Student: Our target is the bacillithiol system protein YtxJ from an unclassified Bacteroidota, or possibly one domain of it.

Target sequence: MKWIEINNTRELEQFLANADKTQPLIIFKHSTRCSVSRMSKQLFEGEWKNDKEVYLINVVENRETSNSVASKFGIQHESPQILVIKNGRCIYDASHSMIDANTVSGYM

Starting binder, a nanobody: QVKLQQSGGGLVQPGGSLRLSCAASESILNVLNMGWYRQAPGNQRELVATIFSDGHTIYADSVKGRFTISRDNAKNTVYLQMNNLEPGDTAVYYCNLAGMEDDGDFDDYWGQGTQVTVSS

Structure prediction before any mutation:
Amino acid sequence: MKWIEINNTRELEQFLANADKTQPLIIFKHSTRCSVSRMSKQLFEGEWKNDKEVYLINVVENRETSNSVASKFGIQHESPQILVIKNGRCIYDASHSMIDANTVSGYM
Amino acid sequence: QVKLQQSGGGLVQPGGSLRLSCAASESILNVLNMGWYRQAPGNQRELVATIFSDGHTIYADSVKGRFTISRDNAKNTVYLQMNNLEPGDTAVYYCNLAGMEDDGDFDDYWGQGTQVTVSS
């Protein structure tokens, strides 16, 4: 699988603006300070059988960008957290132990 | 600042059993999870088992069916029951807790480590 990092709010807006809005855009919020987040990311990597890239926000390094996602889509911030964006809306989100690659694949 | 005190460990023959304990200095009702990681010489620290505050558990594939994690909230303690131990289970076992910080995210807290050695 392929991770694409979002390193600031300008990149976030560019990725959102350039995406085919009829296709899901997937954002994974990852905390590098938390073993739960590392475990969740590793489990997701091992179970993700799709060629679709997944966007990654490091919430420790890029707090402002992470908070911008929460405010833009109206989804309370958590980490780890996965969000599926389609047609400009967050159509699915999950956090912590509820993050599951097979569930997210169902939105493809 | 949460402190984690580990006990249990030691030397055991293949097929044997051990029980590890990890006691937190504060209530564990509001932590995200508590669990165990292990590290053998020359390797990175890897997940063994963890239990979330809602009771959901995750086990590494290598220990499923042999290890059982449990928690006692009144004692602020988690336990790892390790059965049918194999030489490949030899490692230092670290208790881990994820506690909420003021910024709303979780940070790791680690115990001091407990040696488990499985040798004939």

Where does the binder sit?

Tutor: Against a helix carrying target Ser35, Val36 and Met39, and on nearby residues including Cys34, Arg63, His77, Ser79, His96 and Ser97. Numbering runs sequentially along each chain, with no antibody scheme. All structures and binding outcomes here are computed estimates, not measurements.

Student: Taking the start as the reference, does p.Phe52Trp/p.Ala98Val/p.Met100Arg cost us anything in binding?

Tutor: No, it gains predicted binding and becomes the reference. In CDR2, Trp52 keeps phenylalanine's contacts with target Val36, Met39 and Ser97, and its larger ring also reaches His96. In CDR3, Val98 rests against target Val36, which alanine only grazes. Neither residue at 100 makes a steady contact.

Elsewhere, binder Asp54 and Asn96 gain hydrogen bonds to target Ser97 and Ser35 respectively, while binder Leu32 loses target Val36 and binder Tyr37 loses target Ser35. Fuller hydrophobic packing may explain the gain, but no single change can take the credit.

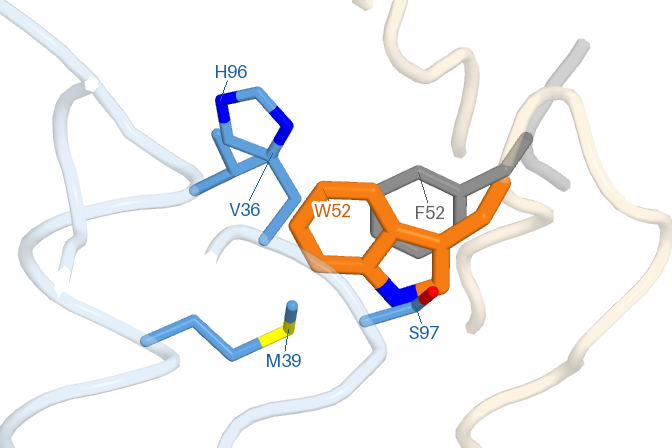
The p.Phe52Trp change, with the old side chain gray, the new one orange, and target Val36, Met39, His96 and Ser97 blue. In every panel, a dashed line is a polar contact in that particular model; the text follows the consensus of the predictions, so the two can differ.

Student: Would you classify p.Val98Leu/p.Asp105Tyr as affinity-enhancing, affinity-reducing or neutral?

Tutor: Strongly affinity-reducing, by prediction. In the reference, binder Val98 meets target Val36, and Asp105, also in CDR3, forms a salt bridge with target Arg63. The mutant cannot be placed reliably, so its contacts are unknown. Tyrosine removes the charge and leucine may crowd the helix; either could matter.

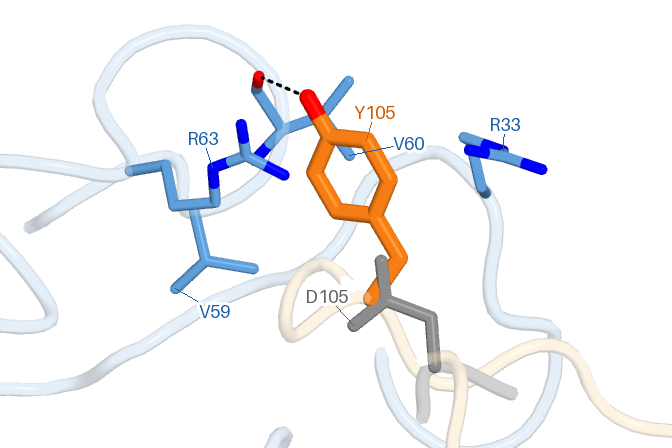
The p.Asp105Tyr change beside target Arg33, Val59, Val60 and Arg63.

Student: Consider p.Trp52Phe/p.Val98Leu/p.Asp108Ala. Does it raise, lower or preserve binding?

Tutor: It lowers predicted binding sharply, leaving no trustworthy arrangement. The reference's CDR3 Asp108 lies against target Cys34 and Ser35, hydrogen-bonds to Ser35's backbone and side chain, and pairs with target Arg38. Alanine's side chain can make none of those polar bonds. The smaller ring at 52 and longer chain at 98 may also contribute.

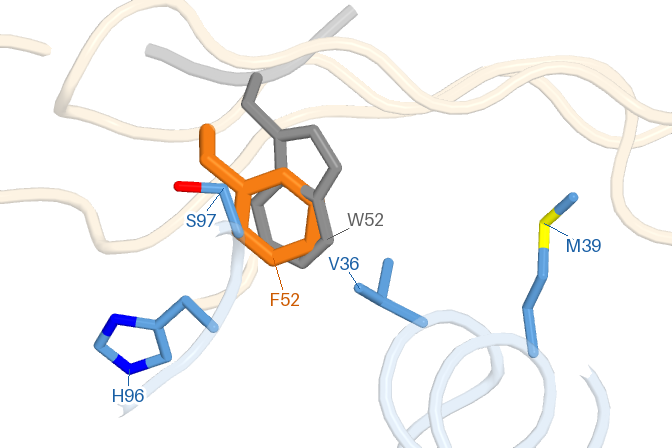
The p.Trp52Phe change with target Val36, Met39, His96 and Ser97.

Student: If we swap in p.Phe106Tyr, does the binder hold on any differently?

Tutor: Yes, it is predicted to hold on better, and this becomes the reference. In CDR3, Phe106 only brushes target Cys34, Glu78, Ser79 and His96. Tyr106 settles against His96, and its backbone hydrogen-bonds to target Arg33. The added hydroxyl does not make that bond, so it may help by altering how the loop sits.

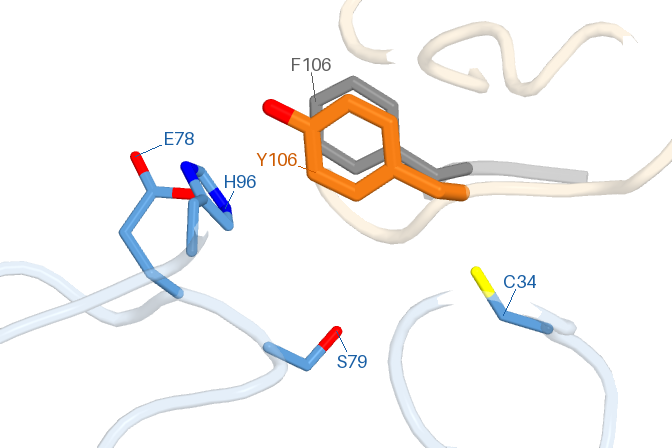
The p.Phe106Tyr change among target Cys34, Glu78, Ser79 and His96.

Student: Quick question: does p.Trp52His make it bind better?

Tutor: No, modelled binding is far worse, with no dependable placement. Binder Trp52 spans target Val36, Met39, His96 and Ser97. Histidine is smaller and more polar, and probably cannot cover that partly hydrophobic surface. As a lone change, it shows that this position matters.

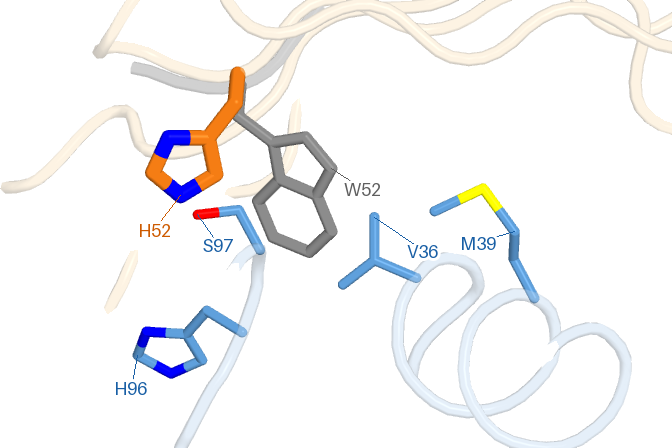
The p.Trp52His change, overlaid on the reference pose, with target Val36, Met39, His96 and Ser97.

Student: What is your best estimate: does p.Tyr106Leu strengthen, weaken or preserve binding?

Tutor: It weakens it, by this estimate, so Tyr106 stays. Leu106 touches target Cys34 but gives up the contact with target His96 and the backbone bond to target Arg33. Binder Thr50 picks up target Met39, apparently too little to compensate.

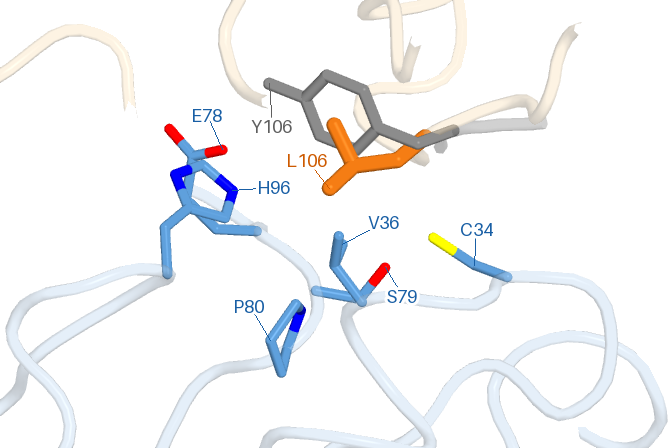
The p.Tyr106Leu change near target Cys34, Glu78, Ser79 and His96.

Student: Does p.Gly104Tyr/p.Asp108Ile cost us any binding?

Tutor: Yes, the predicted loss is large, and no clear binding geometry emerges. Isoleucine cannot reproduce binder Asp108's hydrogen bonds to target Ser35. Gly104 only skims target His77, but tyrosine there could crowd or stiffen CDR3. The two effects cannot be separated.

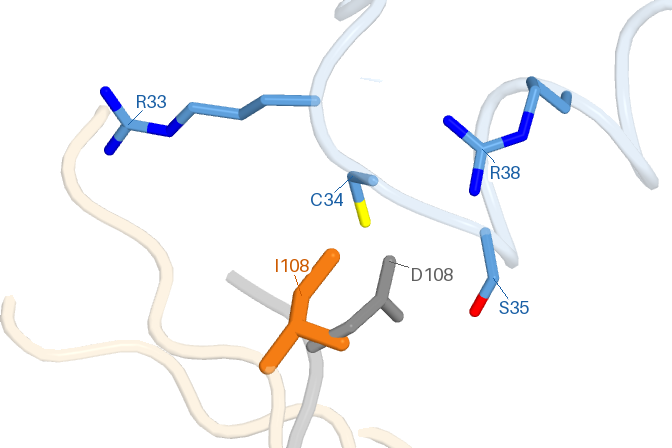
The p.Asp108Ile change, overlaid on the reference pose, with target Arg33, Cys34, Ser35 and Arg38.

Student: How would you classify p.Trp52Leu/p.Asp103Tyr/p.Asp107Ser for affinity?

Tutor: As strongly reducing in the prediction, with no reliable complex to inspect. Leucine lacks the broad ring that binder Trp52 lays across target Val36, Met39, His96 and Ser97. CDR3 also loses charges: in the reference, Asp103 forms salt bridges with target Arg33 and Arg63, and binder Asp107 with Arg33. Packing and charge pairing plausibly both suffer.

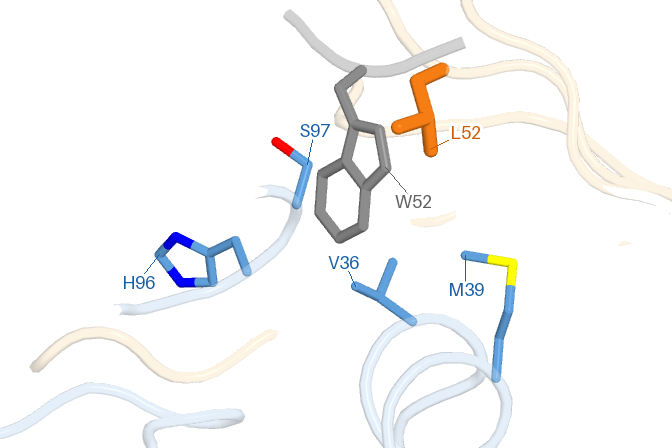
The p.Trp52Leu change facing target Val36, Met39, His96 and Ser97.

Student: Consider p.Tyr106Ser/p.Asp107His. Does binding rise, fall or hold?

Tutor: Predicted binding rises, making this the reference. Ser106 trades tyrosine's contacts with target Arg33 and His96 for packing against target Cys34 and a hydrogen bond to the backbone of target Ser79. Binder His107 loses aspartate's salt bridge to Arg33 and finds no lasting partner, while binder Gly104 gains a backbone-to-backbone bond with Ser79. Perhaps a small polar residue lets CDR3 lie closer to that target loop, though either change could be responsible.

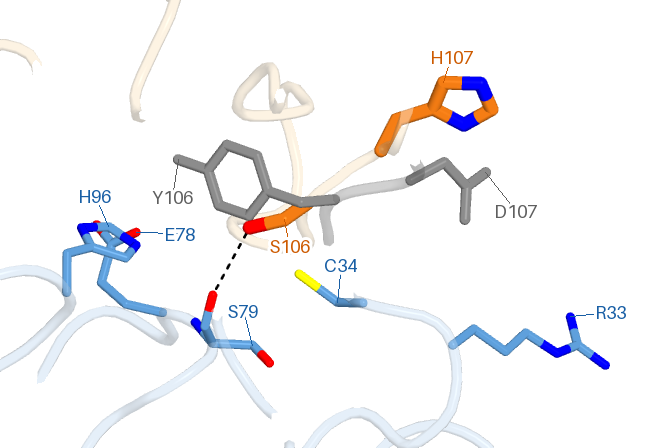
The p.Tyr106Ser/p.Asp107His changes with target Arg33, Cys34, Glu78, Ser79 and His96.

Student: If we swap in p.His56Thr/p.Val98Leu/p.Arg100Met, is the hold any different?

Tutor: Yes, the modelled hold is much weaker, and the binder's position is uncertain. In this reference, binder Arg100 has a salt bridge with target Glu78, which methionine cannot form. Leu98 may again fit poorly against target Val36. CDR2's His56 hardly reaches target Ser97, making it a less obvious suspect.

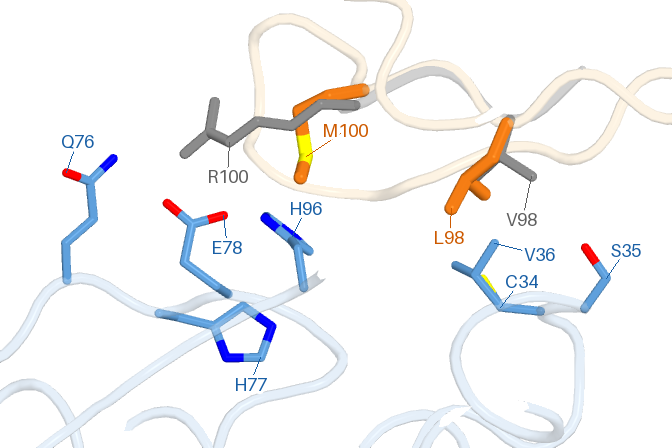
The p.Val98Leu/p.Arg100Met changes, overlaid on the reference pose, near target Cys34, Val36, His77 and Glu78.

Student: Does p.Asn33Lys/p.Val98Tyr/p.Asp108Thr make it bind better?

Tutor: No, it is expected to bind far worse, and has no convincing fit. Binder Asn33, in CDR1, and Val98 both lean on target Val36, where longer or bulkier replacements may clash. Thr108 can hydrogen-bond, but perhaps not to target Ser35 as aspartate does.

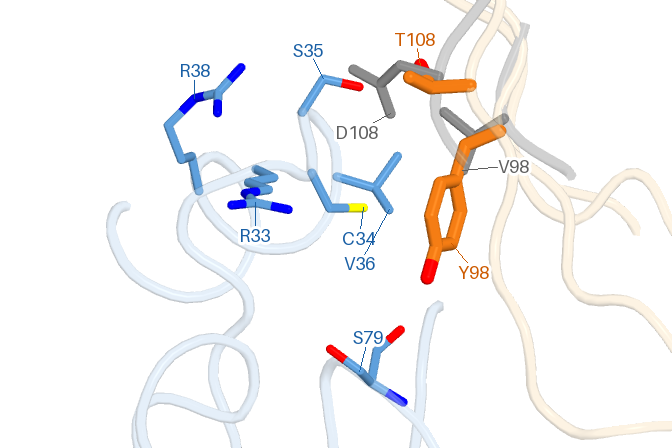
The p.Val98Tyr/p.Asp108Thr changes, overlaid on the reference pose, near target Cys34, Ser35, Val36 and Arg38.

Student: Could you estimate whether p.Val98Asp strengthens, weakens or preserves binding?

Tutor: It weakens it greatly, by this estimate, with no credible pose. Binder Val98 offers target Val36 a nonpolar surface. Aspartate is similar in size, so the likely problem is burying a charge against a hydrophobic side chain.

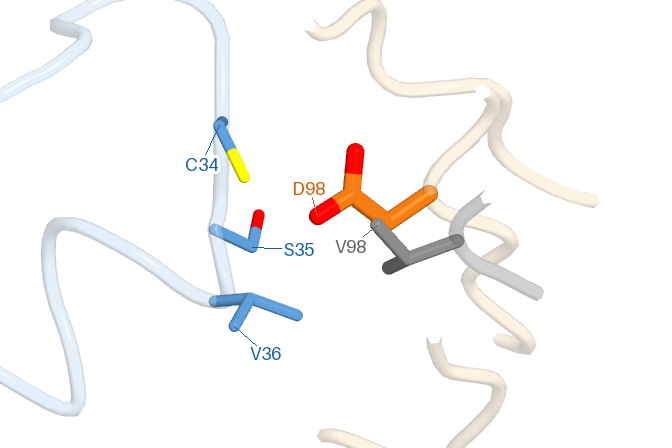
The p.Val98Asp change beside target Cys34, Ser35 and Val36.

Student: Does p.His56Thr/p.Asp108Phe cost us anything?

Tutor: Yes, much of the predicted binding goes, along with any reliable placement. Phenylalanine puts a bulky nonpolar ring where binder Asp108 hydrogen-bonds to target Ser35. That seems likelier to hurt than altering binder His56's marginal contact with target Ser97, but neither change appears alone.

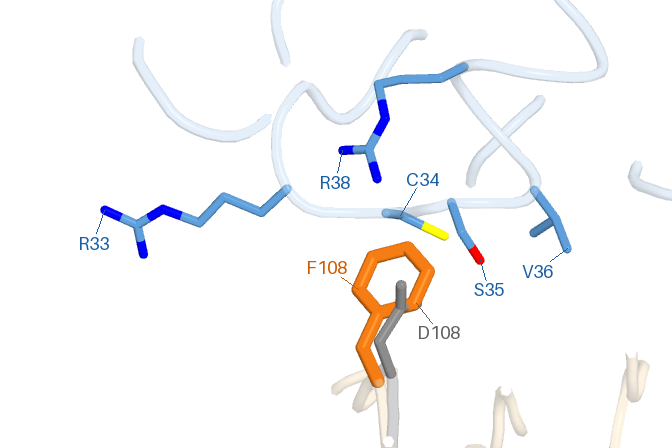
The p.Asp108Phe change, overlaid on the reference pose, with target Cys34, Ser35 and Arg38.

Student: Is p.Trp52Glu/p.Arg100Thr/p.Asp103Thr affinity-enhancing, affinity-reducing or neutral?

Tutor: Strongly affinity-reducing, as computed, and the new contacts are unresolved. Glutamate replaces binder Trp52's ring with a charge beside target Val36 and Met39, while Thr100 cannot keep the salt bridge to target Glu78. Binder Asp103 only grazes target His77 in this reference, so its contacts explain little.

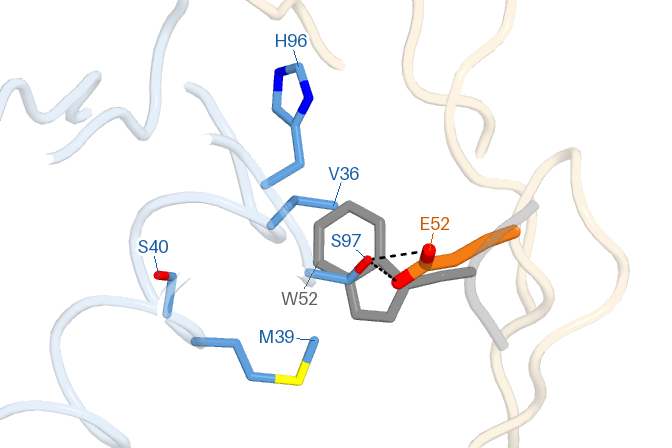
The p.Trp52Glu change with target Val36, Met39, Ser40, His96 and Ser97.

Student: Consider p.Leu32Tyr/p.Asp103Ser/p.Gly104Tyr. Does it raise, lower or preserve binding?

Tutor: It lowers predicted binding steeply, without a well-defined complex. Binder Gly104 bonds backbone to backbone with target Ser79, a close approach that a large side chain may prevent. Tyr32 could also disturb CDR1's contact with target His96. Binder Asp103 has little direct contact to lose.

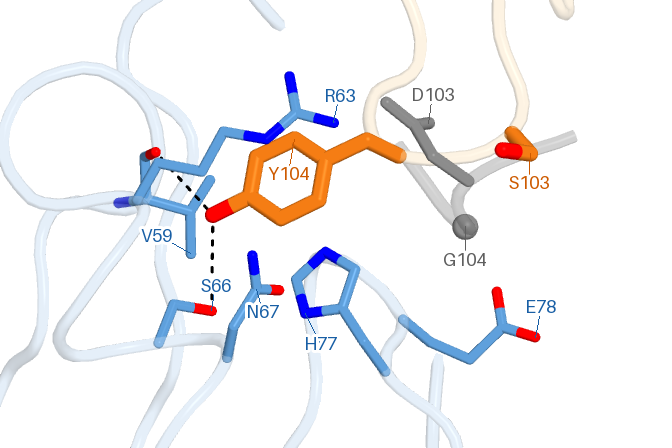
The p.Asp103Ser/p.Gly104Tyr changes near target Val59, Arg63, His77 and Glu78.

Student: With p.Thr50Pro/p.Asp54Ser/p.Ile58Met swapped in, does the binder hold on differently?

Tutor: Yes, its predicted hold is far poorer, and it cannot be positioned with confidence. In the reference's CDR2, Thr50 and Ile58 touch target Met39, Ile58 also meets target Leu43, and binder Asp54 hydrogen-bonds to target Ser97. Proline may distort the strand, serine may fall short of its partner, and flexible methionine may pack less neatly.

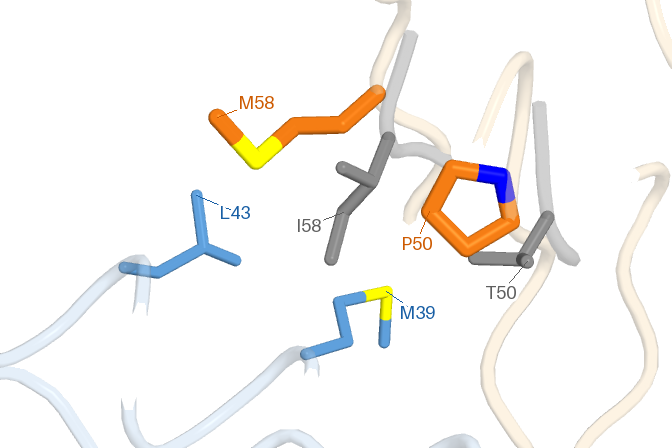
The p.Thr50Pro/p.Ile58Met changes, overlaid on the reference pose, with target Met39 and Leu43.

Student: Which design comes out best overall?

Tutor: The one carrying p.Phe52Trp/p.Ala98Val/p.Met100Arg/p.Phe106Ser/p.Asp107His relative to the start. Its predicted binding is far better than the start's, with moderate confidence in the interface.

Its sequence: QVKLQQSGGGLVQPGGSLRLSCAASESILNVLNMGWYRQAPGNQRELVATIWSDGHTIYADSVKGRFTISRDNAKNTVYLQMNNLEPGDTAVYYCNLVGREDDGDSHDYWGQGTQVTVSS

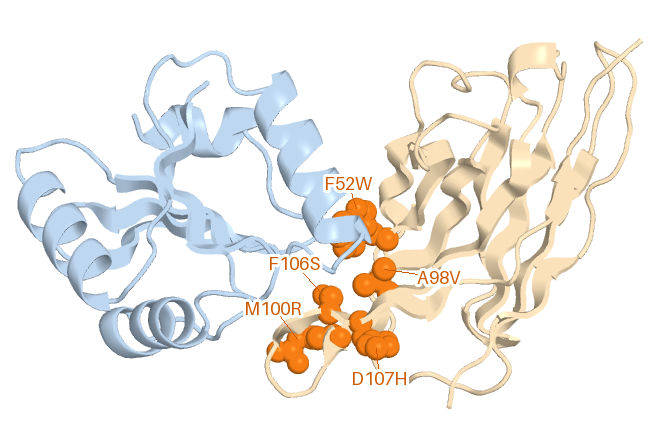
The whole final complex, with the target pale blue, the binder pale orange, and side chains that differ from the start as orange spheres.

Student: So what does this target want from a binder?

Tutor: The predictions favor hydrophobic cover over target Val36 and Met39: a broad tryptophan at binder 52 and a compact valine at 98, flanked by binder Asn33, Leu47, Thr50 and Ile58.

Around that patch they favor polar partners: binder Asp108 and Asn96 for target Ser35, binder Asp54 for target Ser97, binder Asp105 for target Arg63, and binder Arg100 for target Glu78. Small binder residues, Gly104 and Ser106, suit the approach to target Ser79, while the salt bridge from binder 107 appears dispensable alongside Ser106.

The clearest things to avoid in the binder, each seen alone, are histidine at 52, aspartate at 98 and, less severely, leucine at 106. The predictions also disfavor replacing Asp108, going larger than valine at 98 or putting tyrosine at 104, though that evidence comes only from combined changes.